# Substitutions in a minibinder against a DUF5067 domain-containing protein

The target was a DUF5067 domain-containing protein from Eubacteriales.

Target sequence: MKQHKRWLYLLLAGGILLEVSACTQKEPVAPSAPDHIILEDYEIRYKGFTVMQDINENPALVINLDFTNNGKEATSYLWAVSEKAFRDGIGLEVATVFSDPDSYDTVTKAQLTEIVPGKTIEVKSAYVLPDSDTETVEVEFSQNPGKKKGKLSIDLTEAW

Starting binder sequence: SEEKEKLREILERLESKDDLKKFLRMAKKHGAFPEEDIERLEEEMDKKSYEELREMFEEVIERL

Modelled complex:
């Protein structure tokens, strides 16, 4: 039956189109307010987190960020941005030493790397968590010098 | 002050003499420390241990 053969070709063509569509490109996603922090001279984009153990086997939150220098001078993340993290309004201690030595080098080194205007670098920050019952961490970013602040809320409930 | 708090925050995250060298370079660039303190810290960088230098940085920051 000639009509059956035509329908089979249409199904194959439709399947091919679906595969091409599935492999094409991601739509640009507007940043949600908590994922993209705009300061006066800098931009920070939240990329996600992991939970690890520090050298004392306490849980530690590692935050992945993109830092963009839109300013006029070369700077580093650690100099340009004051970052603080809180659980229930109580400040968390910075974590700098981990049981995995490779994680240690990655967290500290990138924050000290100078970048010129127009560049973006991946940076990590890390905080000691008080316990595995921590559900949410609030992160505050402020520019140095400057007045503009940004906030990020990280939901940890699925990480436990 | 806010400036002192920022400098304390930076120093808290440093762990080596290489980190202190980078911090000193940025402090010089931004005029964050008096020039005489910059010169002293530069002179002492290769002569002192990390712990000794860290104490010197703390003293400079507290005098700001």
């Amino acid at each position: 039956m000639k009509q059956h053969k035509r329908w089979l070709y249409l199904l194959l063509a439709g399947g091919i189109l679906l595969e091409v569509s599935a492999c094409t490109q991601k739509e640009p996603v507007a940043p949600s307010a908590p994922d993209h922090i705009i300061l006066e001279d800098y931009e920070i984009r939240y990329k996600g987190f992991t939970v690890m153990q520090d050298i004392n086997e306490n849980p530690a939150l590692v935050i992945n960020l993109d830092f963009t220098n839109n300013g006029k001078e070369a700077t580093s993340y650690l100099w340009a941005v004051s970052e603080k993290a809180f659980r229930d309004g109580i400040g968390l201690e910075v974590a700098t030493v981990f049981s995995d030595p490779d994680s240690y080098d990655t967290v500290t080194k990138a924050q000290l790397t100078e970048i010129v205007p127009g560049k973006t670098i991946e940076v990590k920050s890390a905080y000691v968590l008080p316990d595995s019952d921590t559900e949410t961490v609030e992160v505050e970013f402020s520019q140095n010098p400057g007045k503009k602040k940004g906030k990020l809320s990280i939901d940890l409930t699925e990480a436990w | 002050s806010e400036e002192k708090e920022k400098l304390r925050e930076i120093l808290e995250r440093l762990e080596s003499k290489d980190d202190l060298k980078k911090f000193l370079r940025m402090a010089k660039k931004h005029g964050a420390f008096p020039e005489e303190d910059i010169e002293r810290l530069e002179e002492e960088m290769d002569k002192k241990s990390y712990e000794e230098l860290r104490e010197m940085f703390e003293e400079v920051i507290e005098r700001l």

All structures and effects on binding were predicted by computation, and none was measured.

Trial 1. The sequence containing F23K was predicted to bind far more loosely than the starting design. In the binder's second helix, F23 had rested against target W79, whereas the lysine variant could not be placed reliably. A charged side chain was probably a poor partner for the tryptophan ring. The starting design remained the template, the best design so far and the basis for the next trial.

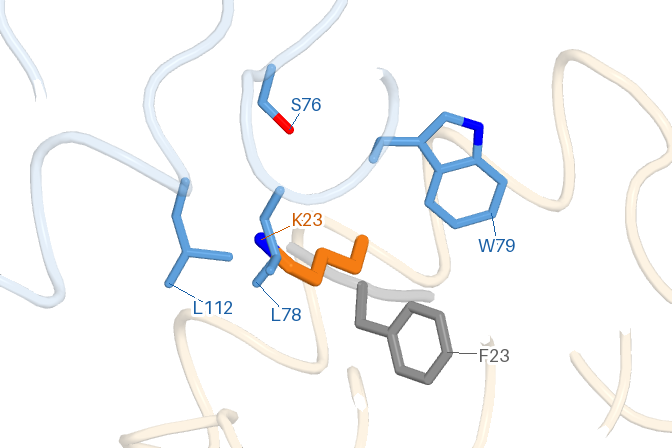
F23K laid onto the earlier pose, with the old side chain gray, the new one orange, and target S76, L78, W79 and L112 blue. Throughout, dashed lines are the polar contacts of just the one model drawn; the description keeps to bonds found in a majority of the models.

Trial 2. M26E was assessed, and the binder was predicted to underperform the template. M26, in the second helix, had lain against target W79 and E114. Glutamate still touched W79 but brought its negative charge close to that of E114, so repulsion was a likely cause. The substitution was dropped.

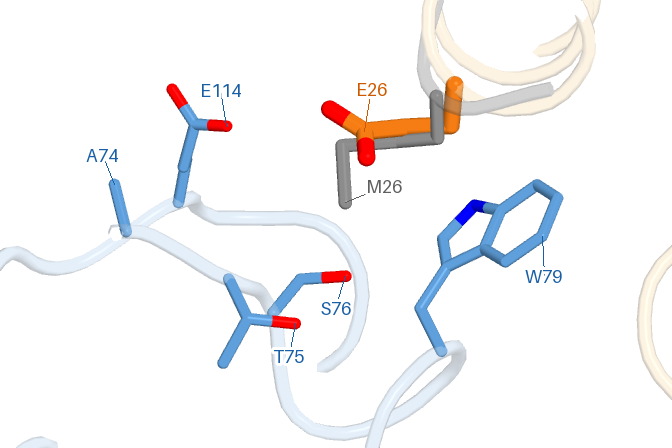
M26E beside target S76, W79 and E114.

Trial 3. K6Y was evaluated, and this binder was computed to bind more weakly than the template. From the first helix, K6 had hydrogen-bonded to the backbone of target L78 and V81 while contacting W79 and N144. The tyrosine variant gave no dependable binding geometry, although its large, rigid ring may have fitted poorly against this stretch of backbone. The template was unchanged.

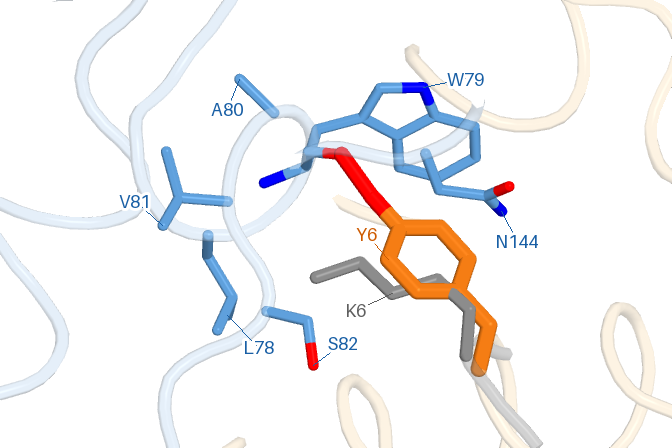
K6Y with target L78, W79, V81 and N144.

Trial 4. Judged against the template, the K6R variant's predicted hold was neither appreciably firmer nor looser. Arginine exchanged lysine's hydrogen bonds to the backbone of target L78 and V81 for bonding to the backbone of W79, and it stayed against N144. One flexible hydrogen-bond donor apparently served about as well as another, and the substitution was not adopted.

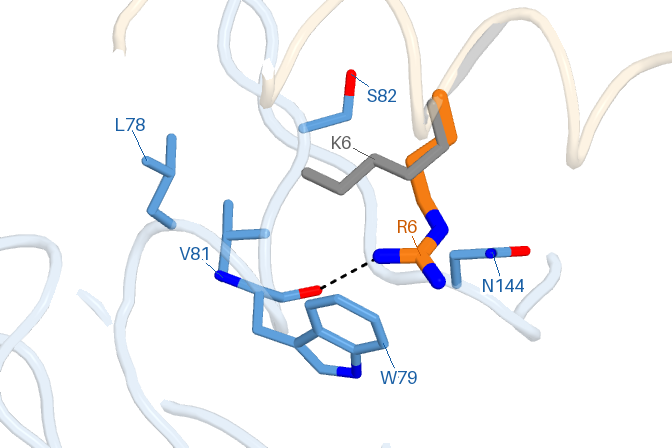
K6R near target L78, W79, V81 and N144.

Trial 5. The sequence containing K29Y was predicted to bind much more loosely. K29, in the second helix, had formed a salt bridge with target E114 and a hydrogen bond to the backbone of A74. No trustworthy complex emerged with tyrosine, which lacks the positive charge that probably secured the helix to these target loops. Lysine was retained.

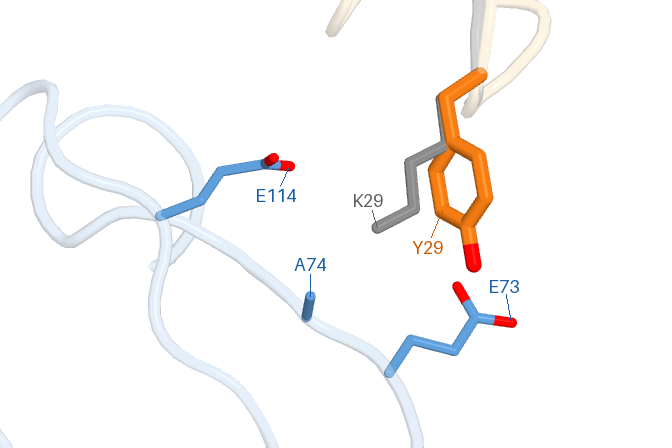
K29Y laid onto the earlier pose, beside target E73, A74 and E114.

Trial 6. K6H was assessed, and the binder was predicted to outperform the template. Histidine kept the hydrogen bond to the backbone of target L78 and bonded to the backbone of W79 in place of V81. Its packing shifted from W79 to S82, with N144 still in contact. A compact polar ring may have suited this site better than either the flexible lysine and arginine or the larger tyrosine. This variant became the template.

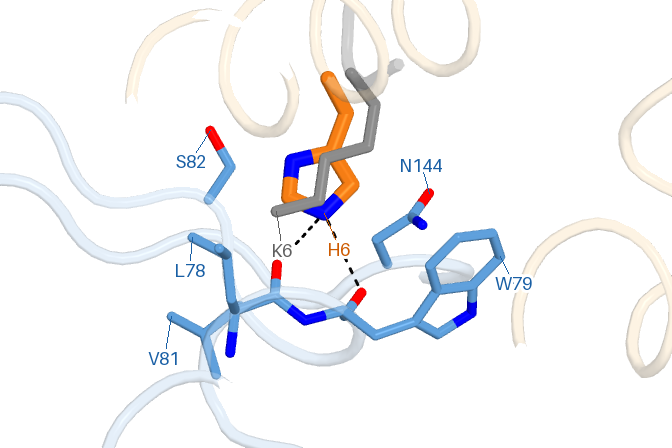
K6H among target L78, W79, S82 and N144.

Trial 7. Relative to the new template, the R13E variant's modelled hold was far looser. R13, in the first helix, had lain against target L78 and V94 and hydrogen-bonded to Y127 and the backbone of E83. Glutamate preserved only the packing, which suggested that arginine's reach and hydrogen-bond donors mattered. Binder E15 also lost its hydrogen bond to target Y104. New contacts from binder M26 to target T75 and from binder A27 to target W79 did not compensate, and R13 was kept.

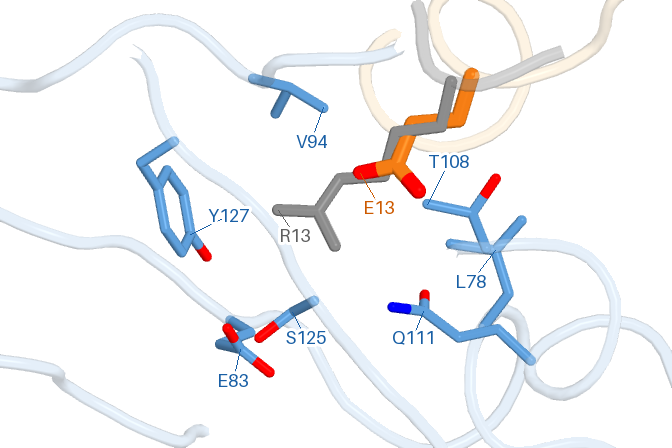
R13E with target L78, E83, V94 and Y127.

Trial 8. The sequence containing R13Q and H30I was predicted to bind far more loosely. The pair removed both the arginine that bonded to target E83 and Y127 and a second-helix histidine that leaned on target W79. The variant's position on the target was uncertain, so its contacts offered no explanation. The previous trial made the loss of R13 a plausible contributor, but neither substitution was tested alone, and both were discarded.

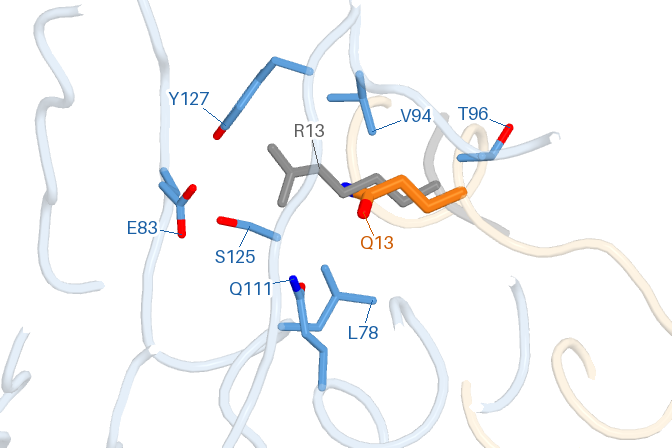
R13Q near target L78, E83, V94 and Y127.

Trial 9. H6Y and E15V were assessed together, and the binder was predicted to underperform the template. Tyrosine maintained the hydrogen bond to the backbone of target W79 and the contact with N144, but lost histidine's interactions with L78 and S82. In the loop after the binder's first helix, E15 had touched and hydrogen-bonded to target T96 and Y104, whereas valine merely touched T96. Binder E12 gained a contact with target V94. Lost hydrogen bonds at either substituted position could have accounted for the decline, and neither change was kept.

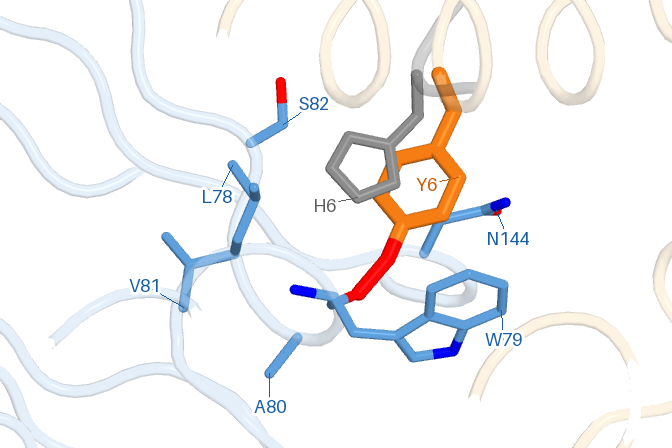
H6Y beside target L78, W79, S82 and N144.

Trial 10. A27Y was evaluated, and this binder was computed to bind far more weakly than the template. A27, in the second helix, had only grazed target W79. Tyrosine pressed against that ring, and binder H6 gained a hydrogen bond to target N144, but binder A32 lost its own contact with W79. The added bulk may have disturbed an already close fit around the tryptophan. Alanine was retained.

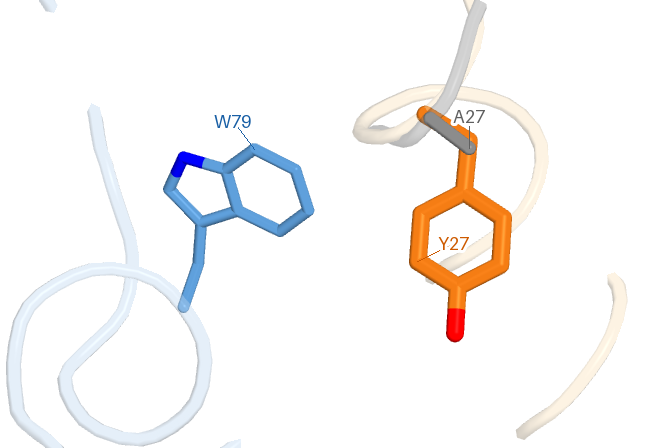
A27Y next to target W79.

Trial 11. Judged against the template, the S16R variant's predicted hold was firmer. S16, in the binder's loop, had made no lasting contact with the target. Arginine lay against target Y104 and formed a salt bridge with D105. Y104 also gained hydrogen bonds with binder D19 and the backbone of binder E15, while losing its bond to the E15 side chain. A long, positive residue appeared to extend the interface onto this target helix, and S16R was carried forward.

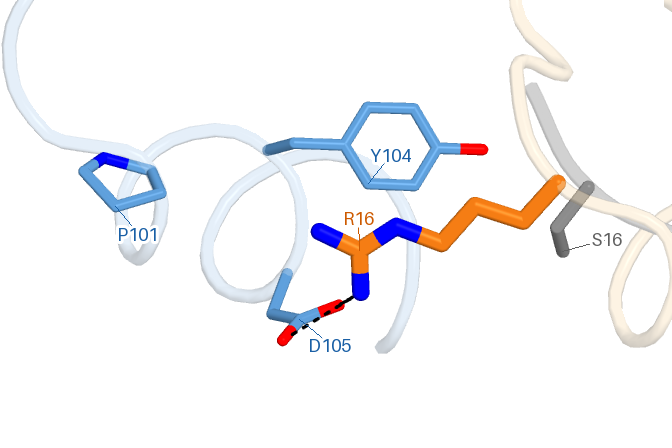
S16R with target P101, Y104 and D105.

Trial 12. The sequence containing K29A was predicted to bind more loosely than the updated template. Alanine made no persistent target contact, giving up lysine's salt bridge with target E114 and its hydrogen bond to the backbone of A74. Because a small replacement was unfavorable as well as the bulky tyrosine, lysine's own interactions probably contributed to the interface. K29 stayed.

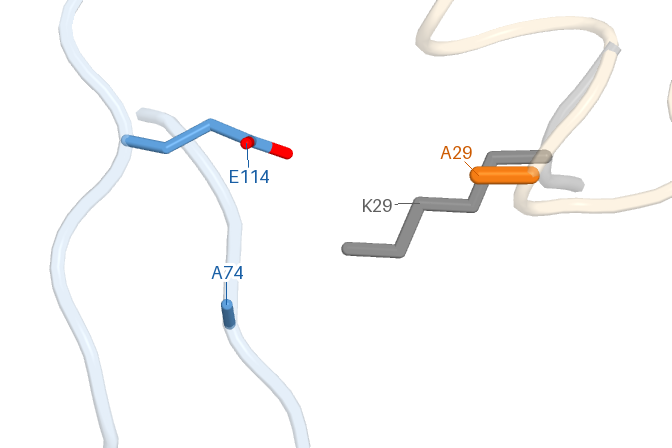
K29A near target A74 and E114.

Trial 13. E9D was assessed, and the binder was predicted to perform much like the template. E9, in the first helix, had formed a salt bridge with target K84 and a hydrogen bond with S82. The shorter aspartate kept only the salt bridge, suggesting that charge pairing was the more important interaction along this target strand. The template kept glutamate.

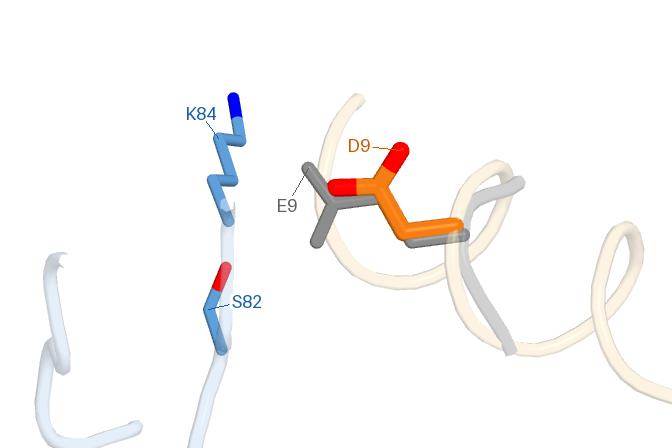
E9D beside target S82 and K84.

Trial 14. L14Y was evaluated, and this binder was computed to bind much more weakly than the template. Like leucine at this loop position, tyrosine contacted target L112, and it added a hydrogen bond to W79. Binder R13, R25 and K29 gained interactions with target Q111, E114 and A74, respectively. However, binder H6, E9 and R13 lost their respective hydrogen bonds to the target's W79 backbone, S82 and E83 backbone. The larger ring may have pushed the first helix out of register, and it was not adopted.

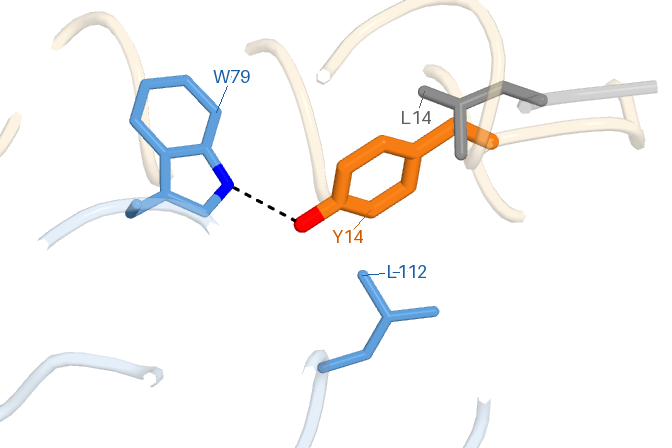
L14Y with target W79 and L112, the old binder laid onto the new pose.

Trial 15. Compared with the template, the variant carrying R16F and A27Y had a far looser predicted hold. Phenylalanine remained against target Y104 but could not form the salt bridge with D105. Y27 again pressed on target W79, and this time binder F23 lost contact with that ring. A27Y had been strongly unfavorable alone and may have explained much of the decline, leaving the cost of R16F unresolved. Both substitutions were dropped.

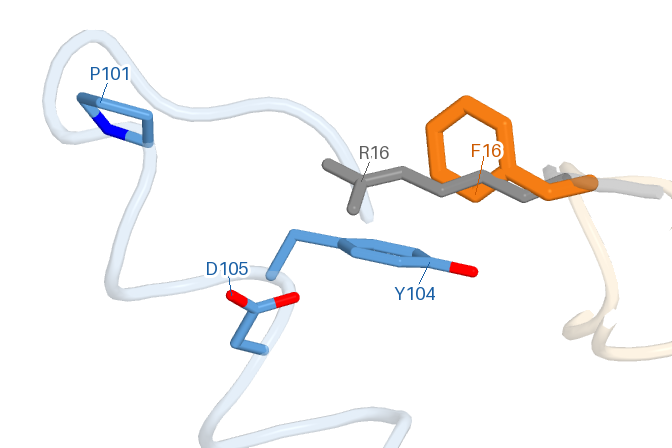
R16F near target P101, Y104 and D105.

Trial 16. The sequence containing E9W was predicted to bind more loosely. Tryptophan spread across target L78, V81, S82 and E83 and hydrogen-bonded to the E83 backbone. Glutamate's bonds to target K84 and S82 disappeared, and binder R13 lost its own hydrogen bond to the E83 backbone. Broader packing apparently did not repay the loss of a charge pair and the disturbance to a neighbor, so E9 remained.

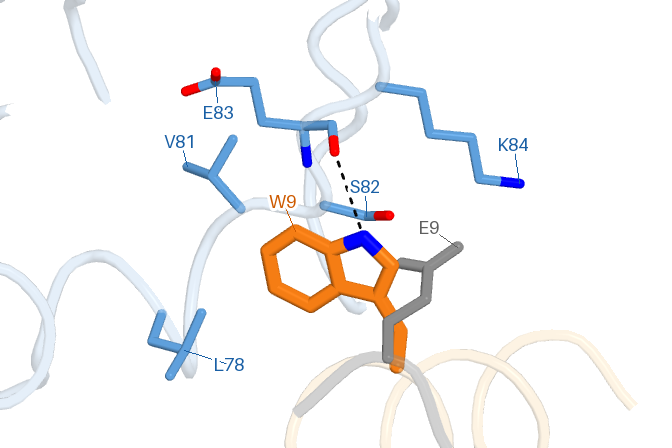
E9W among target L78, V81, S82, E83 and K84.

Trial 17. E15D and K22Y were assessed together, and the binder was predicted to outperform the template. Aspartate preserved glutamate's interactions with target T96 and Y104. In the second helix, K22 had contacted only target L112, whereas tyrosine also lay against S76 and hydrogen-bonded to it and to the backbone of W79. Elsewhere, binder R13 regained its hydrogen bond to target Y127, binder L14 met target L78, and binder R25 formed a salt bridge with target E114. The contacts pointed toward tyrosine's ring and hydroxyl as useful additions, but neither substitution was isolated. Both entered the template.

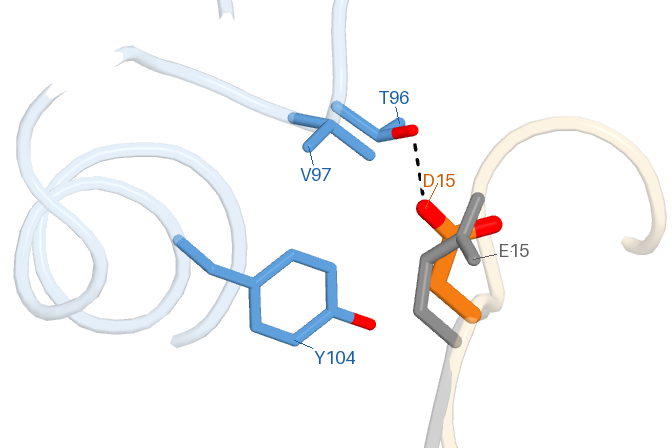
E15D with target T96, V97 and Y104.

Trial 18. L14K and K29R were evaluated together, and this binder was computed to bind far more weakly than the template. L14 had nestled against target L78 and L112, while K29 had linked target E114 and the backbone of A74. The variant could not be positioned with confidence. Placing a charge between leucines seemed the likelier problem, since arginine conserved the charge at binder position 29, but the effects could not be separated. Neither substitution was retained.

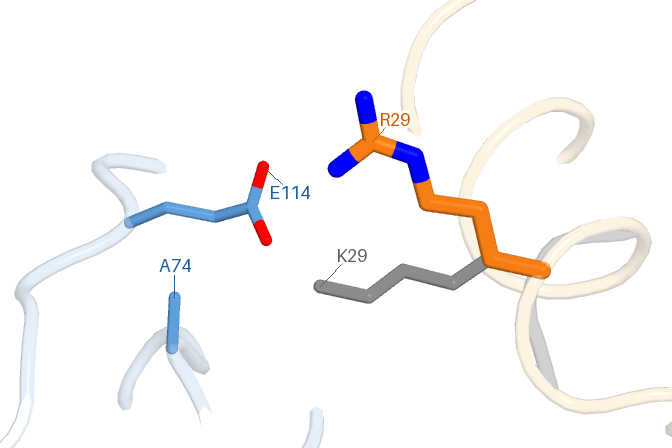
K29R laid onto the earlier pose, beside target A74 and E114.

Trial 19. Judged against the template, the E12V variant's predicted hold was essentially unchanged. Glutamate and valine both touched target V94 from the binder's first helix. This contact seemed to gain little from a more hydrophobic side chain, and the template kept E12.

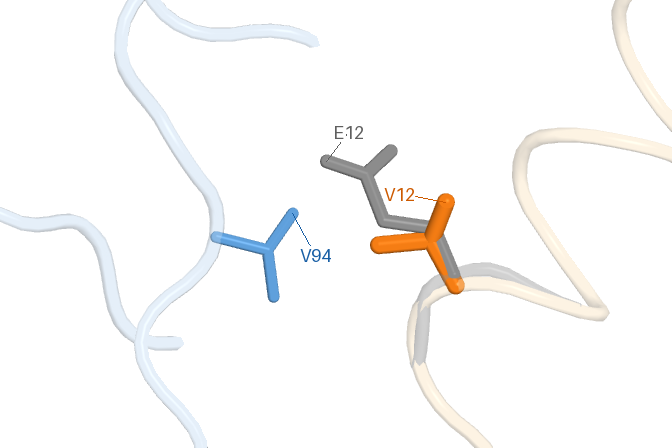
E12V next to target V94.

The best design overall came from trial 17 and carried K6H, E15D, S16R and K22Y. It was predicted to bind far better than the starting design, and its interface was modelled with confidence.

Final binder sequence: SEEKEHLREILERLDRKDDLKYFLRMAKKHGAFPEEDIERLEEEMDKKSYEELREMFEEVIERL

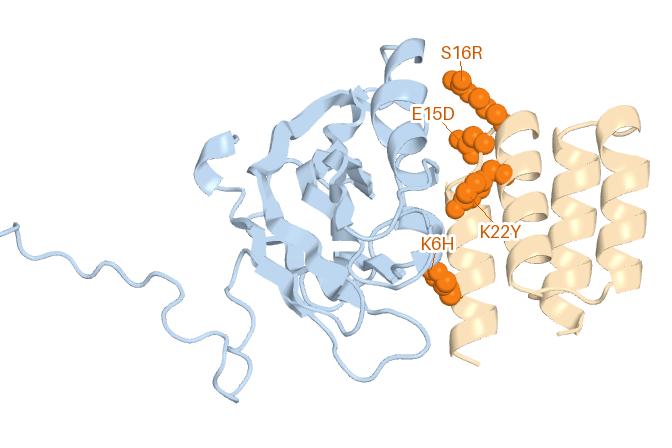
The whole final complex, with the target pale blue, the binder pale orange, and side chains that differ from the start as orange spheres.

The predictions favored a binder that surrounded target W79, L78 and L112 with closely fitting nonpolar side chains, supplied here by L7, I10, L14, F23 and M26. They also favored hydrogen-bond donors that reached the target's backbone. Histidine was the best residue tried at binder position 6, and arginine at position 13 combined packing with bonds to target E83 and Y127. Binder Y22 offered a similar mix near target S76 and W79, although its benefit was seen only together with D15.

Around this core, the predictions favored complementary charges on the binder: an acidic residue at position 9 for target K84, arginine at 16 for target D105 and neighboring Y104, and lysine at 29 for target E114. Position 12 accepted either glutamate or valine. The changes to avoid were lysine at binder position 23, acidic residues at 13 or 26, and bulky rings at 6, 9, 14, 27 or 29. Larger side chains that gained contacts while displacing those of their neighbors tended to weaken predicted binding.